# Designing a minibinder against a bacterial methyltransferase type 11 domain-containing protein

Target sequence: MKNSTSRFSDRVDNYIKYRPDYPTQVLETLKTNCGLSSDSLIADIGSGTGISTRLFLDNQNTVYAIEPNAEMRQAAENFFKDNPHFHSVNATAEETHLPGDLFDFVIAGQAFHWFDQKQAKLEFQRILKPQSWVVLLWNERKVDTTLFLVAYEKMLLDFATDYKEVNHTQISHEDFARFFDPHPLHTHTLPNSQTFDFESLKGRLLSSSYCPNEGQPGYEPMMKRLQDIFEEHQTEGSVLFEYDTTLYFGHLK

Starting minibinder: MRDYDLSPAEREEMERLMALAGYEGDANPRSFIRAARRARRRDPAVYREMMSSRFGIFFWLFFN

Predicted complex (target, then binder):
């Protein structure tokens, strides 16, 4: 656990442990609007450690999870090793190597911003059946809906490295609409949240690229600020992160 | 963005990948991302190598 490996590994572990899931209401939305059933064949593009993959596996779907990063892919493979509906694929969004005209859904969770959109669109078009769906899932943390979140956001602005610059790379509604053009973009937004005690809140912060490393100036003051914010705002030992989970969905052909 | 504590071997590999992508500058997570995006368009084999490496995880770390 604490050996000569890079702190880089620590960030990966915290990412896996403390990042949010998608709300199960995503499934209901897709059943109602897109005809999702347990028979639907899913390509999960940029699947990472399998957060969105698990959502559909739990719905009894067969899922092909496309992830080029070896560590993220291995984490998902280990987690789903006993599930015969899980198929792990070492590929990119732009070149999946999947059969054409086969999939009922192409899903991408928190991954849209990394695709070459033109090439990914062509590849998604190739693998989808006619009149089938692309669904882009996006969790966006709320920053000002509670006094806790206001204080947390201020802490990030005061202490985190380059947080403001990272935050300015937001994907717009117009970016999503352009991806689906000339087909309509549909949207549906769901509430989502995580509950944290102090240890898990700290772990969530440590999963962020903009958190100072332990031993660097700013780390100890930031952790002290986090503790003070928690003590002030906790209710029954916990605080709440609120998110909007938005589905951006439509056809590409 | 702060540098991660990379081992000497990790730093050397990051520099190697970025050089393959034609990057001329300091090797850090942001420049790695920029180099990978350039390679994605220009040299798919280099892009796949970069994304498969440990450093491909920067795409996941920075916006979550």

All structures and binding outcomes described here are computed, not measured.

## Trial 1: Arg30Thr + Phe63Ser

Problem: What does Arg30Thr + Phe63Ser, in the binder's second helix and C-terminal tail, do to the starting design?

Solution: The pair is predicted to improve binding and becomes the current lead. Thr30 replaces arginine's salt bridge to target Asp162 with a hydrogen bond, while binder Arg34 and Arg37 gain salt bridges to target Glu165. Phe63 rested against target His113, whereas the small, polar Ser63 hydrogen-bonds to target Arg19. Either mutation could be responsible.

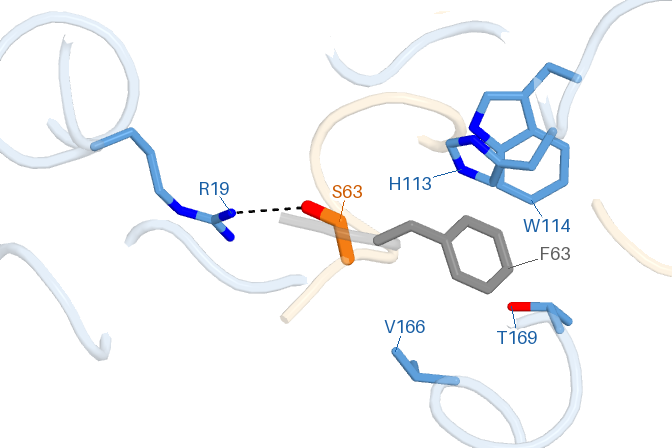
Phe63Ser near target Arg19 and His113, with the old side chain gray, the new one orange and target residues blue. In every panel, a dashed line is a polar contact in that particular model; the text counts only contacts that most of the models share.

## Trial 2: Glu10Leu + Arg37Tyr

Problem: How does the lead respond to Glu10Leu + Arg37Tyr, in its first and second helices?

Solution: The prediction is essentially unchanged, and the lead stays. Leu10 cannot keep glutamate's hydrogen bond to target Ser4. Tyr37 gives up the salt bridge to target Glu165 and only grazes His113 and Trp114. A salt bridge appearing between binder Arg48 and target Glu95 may offset these losses.

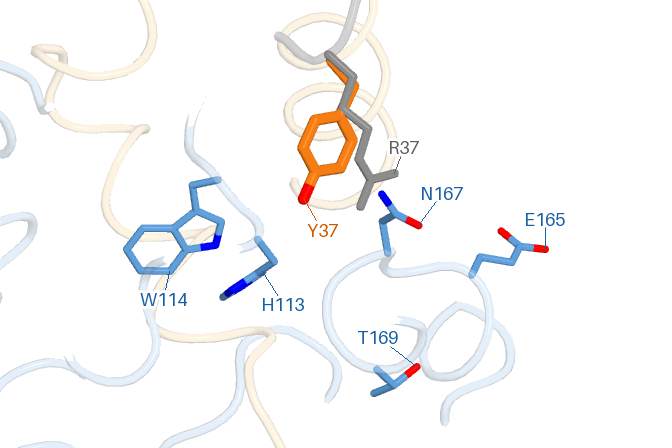
Arg37Tyr with target His113, Trp114 and Glu165.

## Trial 3: Leu6Thr + Ser63Trp

Problem: What happens with Leu6Thr + Ser63Trp, near opposite ends of the binder?

Solution: The modelled interface neither improves nor deteriorates, so neither mutation is kept. Leu6 had little contact with the target, and Thr6 has none that persists. Trp63 keeps the backbone hydrogen bond to target Arg19, hydrogen-bonds to Tyr15 and spreads across Tyr15, Arg19, Pro20 and Gln110. There is room for a large ring, but the extra contact brings this pair no advantage.

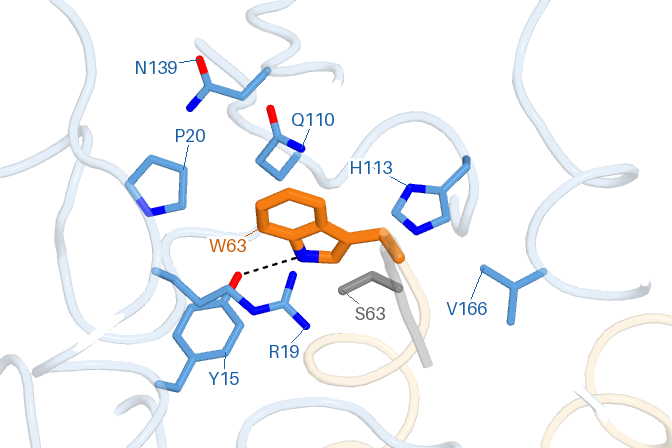
Ser63Trp with target Tyr15, Arg19, Pro20 and Gln110.

## Trial 4: Tyr4Phe

Problem: Does Tyr4Phe, which removes a hydroxyl from the binder's N-terminal loop, matter?

Solution: Tyr4Phe comes out ahead in the prediction and is carried forward. In the previous lead, Tyr4 only brushes target Gln216. Phe4 instead lies against Arg7 and Phe8 on a target helix. Without the polar hydroxyl, the ring probably settles more easily beside an aromatic neighbor and the hydrocarbon stem of an arginine.

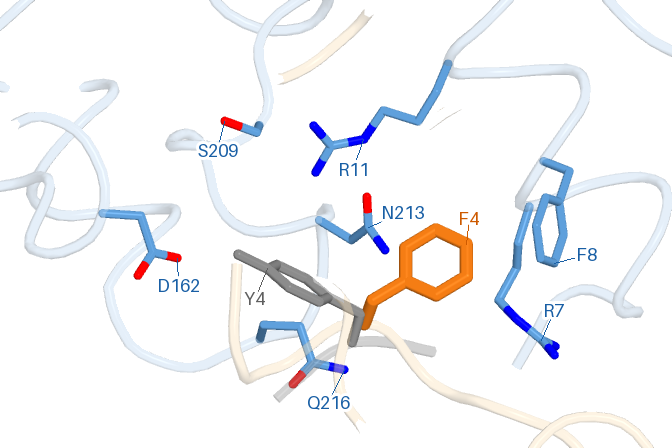
Tyr4Phe with target Arg7, Phe8 and Gln216.

## Trial 5: Phe59Thr

Problem: What is the effect of Phe59Thr in the binder's fourth helix?

Solution: It is computed to be unfavorable, and Phe59 stays. Both residues touch target Trp114 and reach it with a backbone hydrogen bond, but threonine offers much less nonpolar surface to the indole ring, a plausible cause. Elsewhere, binder Arg37 loses its salt bridge to target Glu165, and binder Phe4 leaves target Arg7.

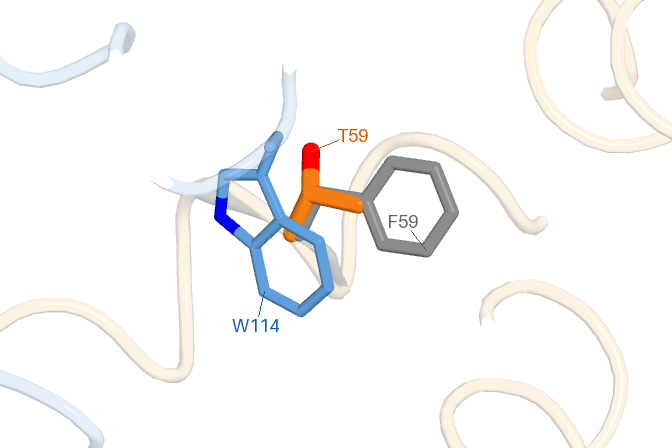
Phe59Thr beside target Trp114.

## Trial 6: Leu61Gln

Problem: Further along that helix, how does Leu61Gln fare?

Solution: The mutation is predicted to impair binding and is dropped. Gln61 preserves leucine's contacts with target Arg11 and Ser209, including backbone hydrogen bonding, so the local contacts do not explain the result. Partly burying a polar amide may be costly, and binder Asn64 also loses its hydrogen bond to target Tyr210.

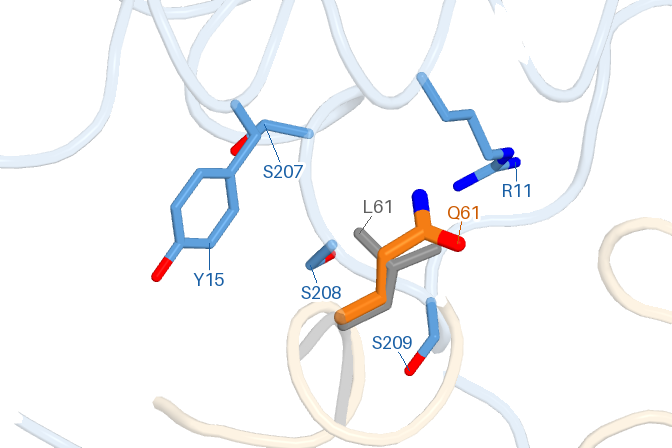
Leu61Gln with target Arg11 and Ser209.

## Trial 7: Trp60Lys

Problem: What follows from Trp60Lys, which exchanges a fourth-helix ring for a flexible, charged chain?

Solution: The modelled interface deteriorates, so the lead keeps Trp60. Tryptophan fits among target Tyr15, Met72, Gln110 and the Gly46–Ser47–Gly48 loop. Lysine still reaches Tyr15 and Met72 and hydrogen-bonds to the Gly46 backbone, but loses the remaining packing. A broad, flat ring likely fills this pocket better than a thin chain whose charge needs solvation.

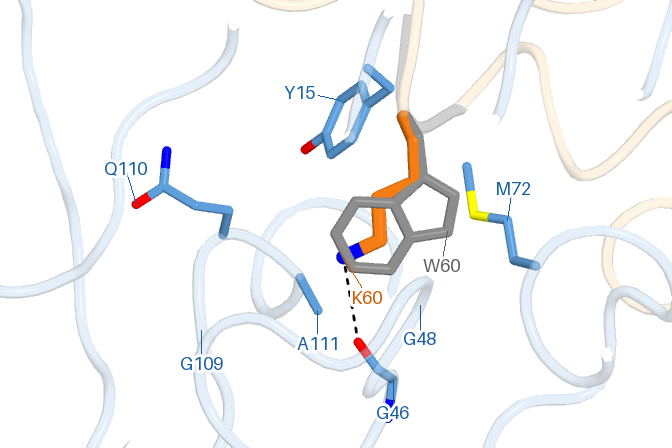
Trp60Lys with target Tyr15, Gly46, Gly48, Met72 and Gln110.

## Trial 8: Tyr47Leu + Arg54Pro

Problem: Where does Tyr47Leu + Arg54Pro, in the binder's third and fourth helices, leave the design?

Solution: It comes out far behind in the prediction and is discarded. Tyr47 hydrogen-bonded to the backbone of target Trp114, a residue Leu47 scarcely reaches. Arg54 formed a salt bridge with target Glu71, hydrogen-bonded to Ser4 and Asn69, and leaned on Phe8. Pro54 retains only glancing contact, and the binder shifts on the target. Proline lacks both the charge and a backbone NH, though its share of the loss cannot be separated from leucine's.

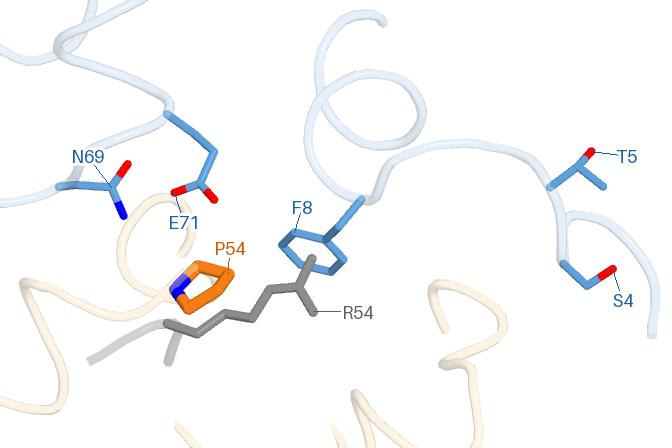
Arg54Pro with target Ser4, Phe8, Asn69 and Glu71.

## Trial 9: Met1Asn

Problem: Does Met1Asn, at the binder's very first residue, change anything?

Solution: Predicted binding holds steady, and the lead is retained. Met1 lay against target Arg11 and Ser209, with a backbone hydrogen bond to Asp162, while Asn1 merely skims target Pro212. Binder Phe4 picks up the contact with Arg11, suggesting that this end of the chain can rearrange at little cost.

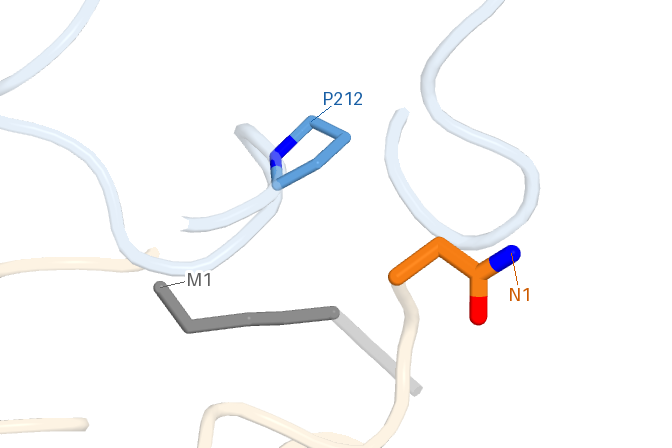
Met1Asn near target Pro212, with the old binder laid onto the new pose.

## Trial 10: Met51Gln

Problem: What does Met51Gln do in the binder's third helix?

Solution: The modelled interface improves, making this the current lead. Met51 touched target Thr92. Gln51 keeps that contact, adds Pro68 and hydrogen-bonds to Glu94. Similar reach with a polar tip seems to suit this partly polar patch, even though binder Arg37 loses its salt bridge to target Glu165.

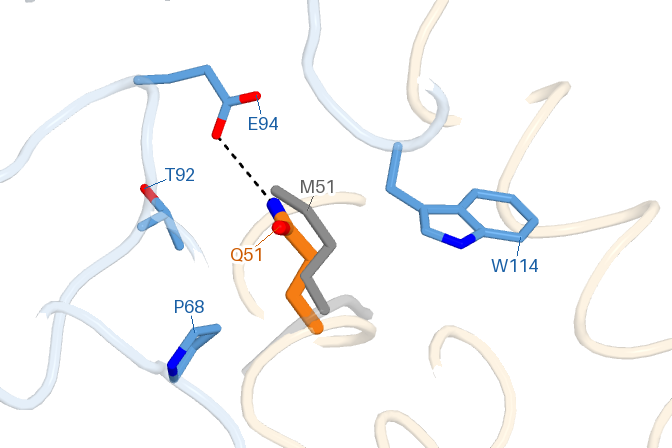
Met51Gln with target Pro68, Thr92 and Glu94.

## Trial 11: Gln51Ala

Problem: What if Gln51Ala trims that side chain to a methyl group?

Solution: The change is computed to be unfavorable, so Gln51 remains. Alanine loses target Thr92 and the hydrogen bond to Glu94, and only brushes Pro68 and Asn69. Together with the methionine comparison, this suggests that the position benefits from both length and a hydrogen-bonding end.

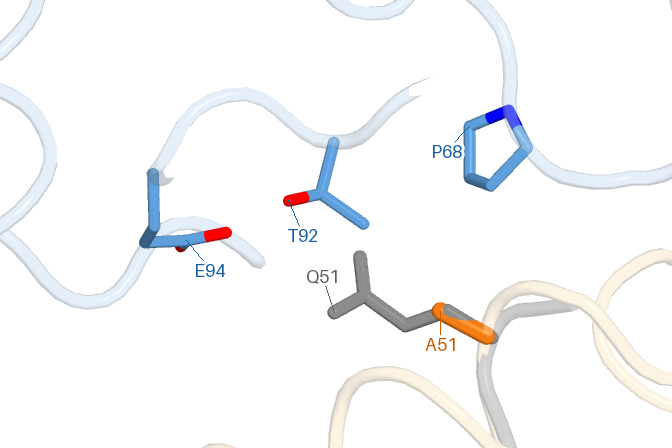
Gln51Ala with target Pro68, Thr92 and Glu94.

## Trial 12: Tyr47Trp + Phe59Lys

Problem: How does the lead take Tyr47Trp + Phe59Lys, in its third and fourth helices?

Solution: The pair is predicted to impair binding severely and is not kept. Tyr47 and Phe59 both engaged target Trp114, but the mutant cannot be placed reliably on the target, so its contacts are unknown. Losing the tyrosine hydroxyl or putting a charge beside the target's indole could each contribute.

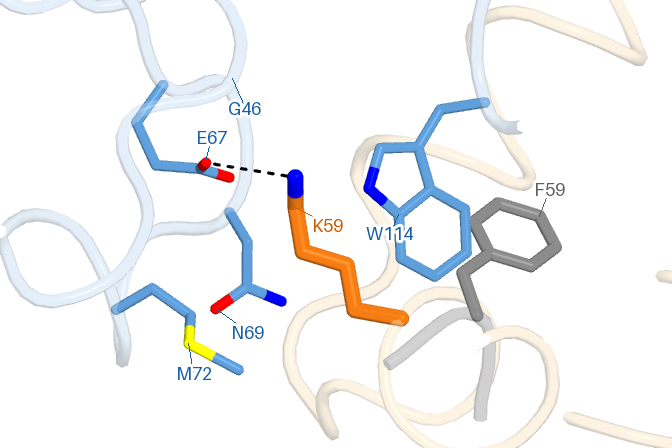
Phe59Lys with target Trp114, Glu67 and Asn69.

## Trial 13: Arg34Ser + Phe58Val

Problem: What comes of Arg34Ser + Phe58Val, which shortens side chains in the binder's second and fourth helices?

Solution: The modelled interface deteriorates sharply, and the lead stands. Ser34 loses arginine's salt bridge to target Glu165 and makes no lasting target contact. Phe58 lightly touched target Phe8 and Ser209, while Val58 grazes only Phe8. Binder Glu10 also loses its salt bridge to target Arg7. The ring may have supported neighboring binder residues, but neither mutation is tested alone.

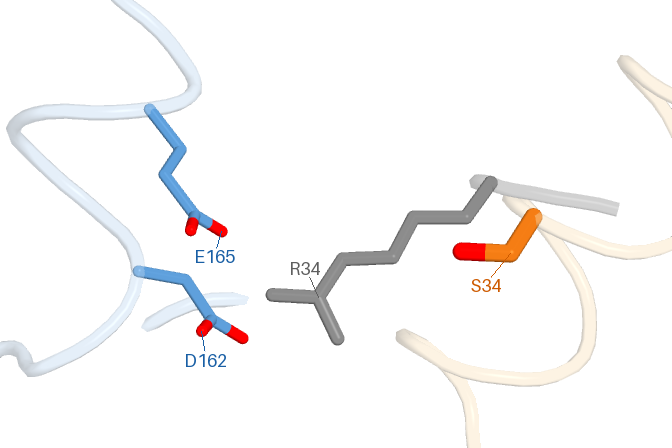
Arg34Ser with target Asp162 and Glu165.

## Trial 14: Phe62Ala + Asn64Asp

Problem: How does Phe62Ala + Asn64Asp, at the binder's C-terminal end, compare with the lead?

Solution: It comes out ahead in the prediction, and both mutations are carried forward. Ala62 keeps contact with target Val166 but gives up Ser209 and Tyr210. Asp64 retains asparagine's backbone hydrogen bond to target Arg204, adds one to Asn167, rests against Tyr163 and forms a salt bridge with Arg141. A negative charge suits these arginines, and the smaller alanine may help the tail settle, but the credit belongs to the pair.

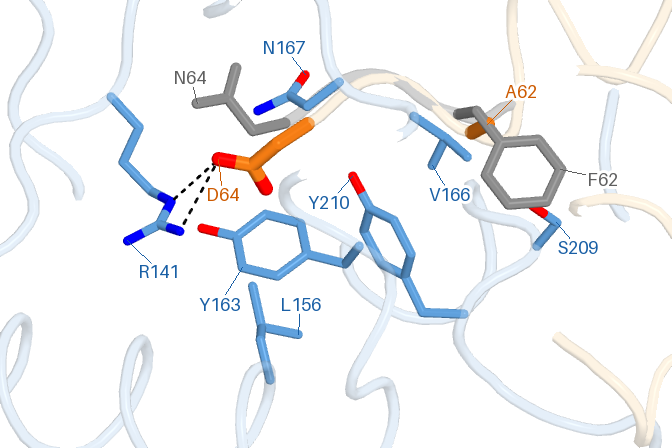
Phe62Ala + Asn64Asp with target Arg141, Tyr163, Val166, Asn167 and Tyr210.

## Trial 15: Ser63Asp

Problem: What does Ser63Asp, another negative charge in the binder's tail, bring?

Solution: The computed outcome is neutral, and Ser63 stays. Asp63 keeps the backbone hydrogen bond to target Arg19 and adds hydrogen bonding to His168, while binder Leu61 loses a hydrogen bond to target Ser209. The Arg19 bond survives with serine, tryptophan and aspartate, which may explain this position's tolerance.

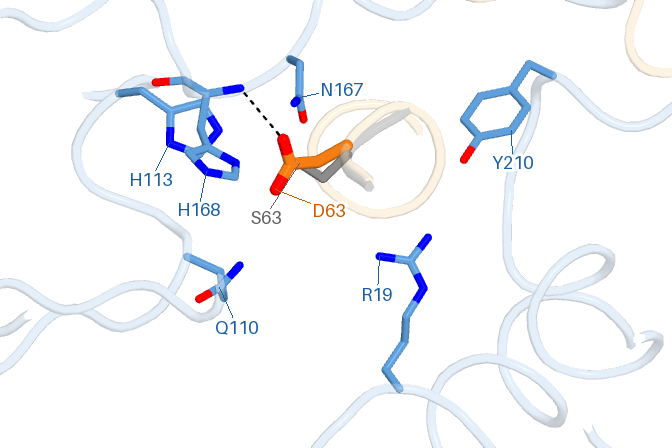
Ser63Asp with target Arg19 and His168.

## Trial 16: Asp3Glu + Asp5Gly

Problem: What results from Asp3Glu + Asp5Gly in the binder's N-terminal loop?

Solution: The pair is level with the lead in the prediction and is not adopted. Glu3 rests against target Pro212, which Asp3 hardly reached. Gly5 gives up the salt bridge to target Arg7 but makes a backbone hydrogen bond to Asn213. The loop appears to trade one set of contacts for another.

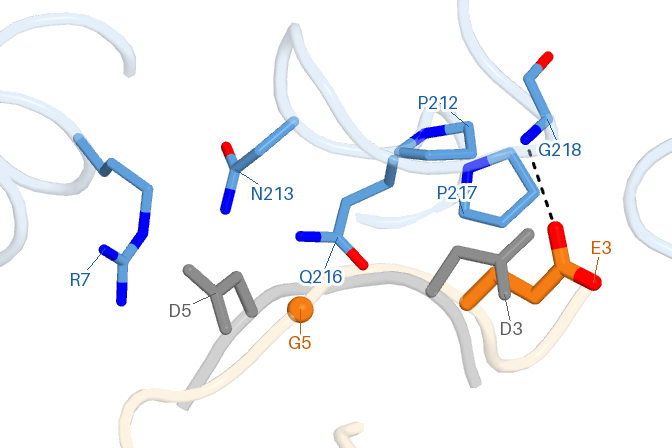
Asp3Glu + Asp5Gly with target Arg7, Pro212, Asn213 and Gln216.

## The final design and what this target wants

The best design overall comes from trial 14 and carries Tyr4Phe + Arg30Thr + Met51Gln + Phe62Ala + Phe63Ser + Asn64Asp. It comes out far ahead of the start in the prediction, with a confidently modelled interface.

Final minibinder: MRDFDLSPAEREEMERLMALAGYEGDANPTSFIRAARRARRRDPAVYREMQSSRFGIFFWLASD

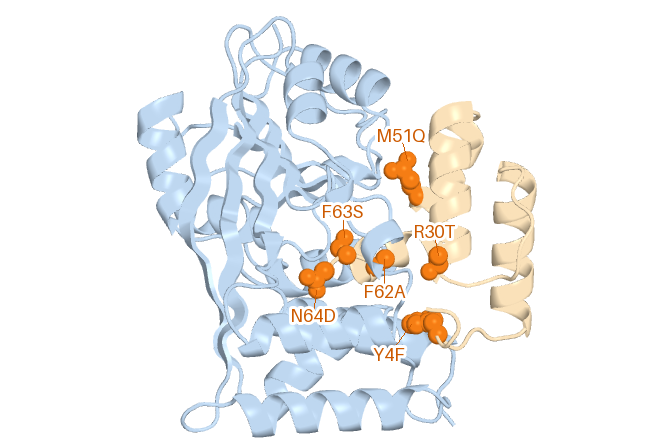
The final complex, with the target pale blue, the binder pale orange and side chains that differ from the start as orange spheres.

The predictions favor a large, nonpolar face on the binder's fourth helix: Phe59 against target Trp114, Trp60 in the pocket by target Tyr15 and Met72, and Leu61 beside target Arg11 and Ser209. Smaller or more polar replacements tried here are all computed to be unfavorable. Binder Phe4 is preferred over tyrosine next to target Phe8.

Around this core, the predictions favor matched polar groups. Binder Gln51 beats methionine and alanine beside target Pro68 and Thr92, although its hydrogen bond to Glu94 is absent from the final model. Binder Thr30 near target Asp162 and Asp64 near target Arg141 also fit, each arriving with a second mutation, Ser63 and Ala62 respectively.

Binder Arg34 and Arg54, paired with target Glu165 and Glu71, look worth preserving along with binder Tyr47 and Phe58, though that evidence comes from double mutants. Binder positions 1, 3, 5 and 63 appear more forgiving. Above all, the predictions argue against shrinking the fourth helix's hydrophobic side chains at positions 58 to 60 or making Leu61 polar, and they show that extra contacts alone need not improve modelled binding.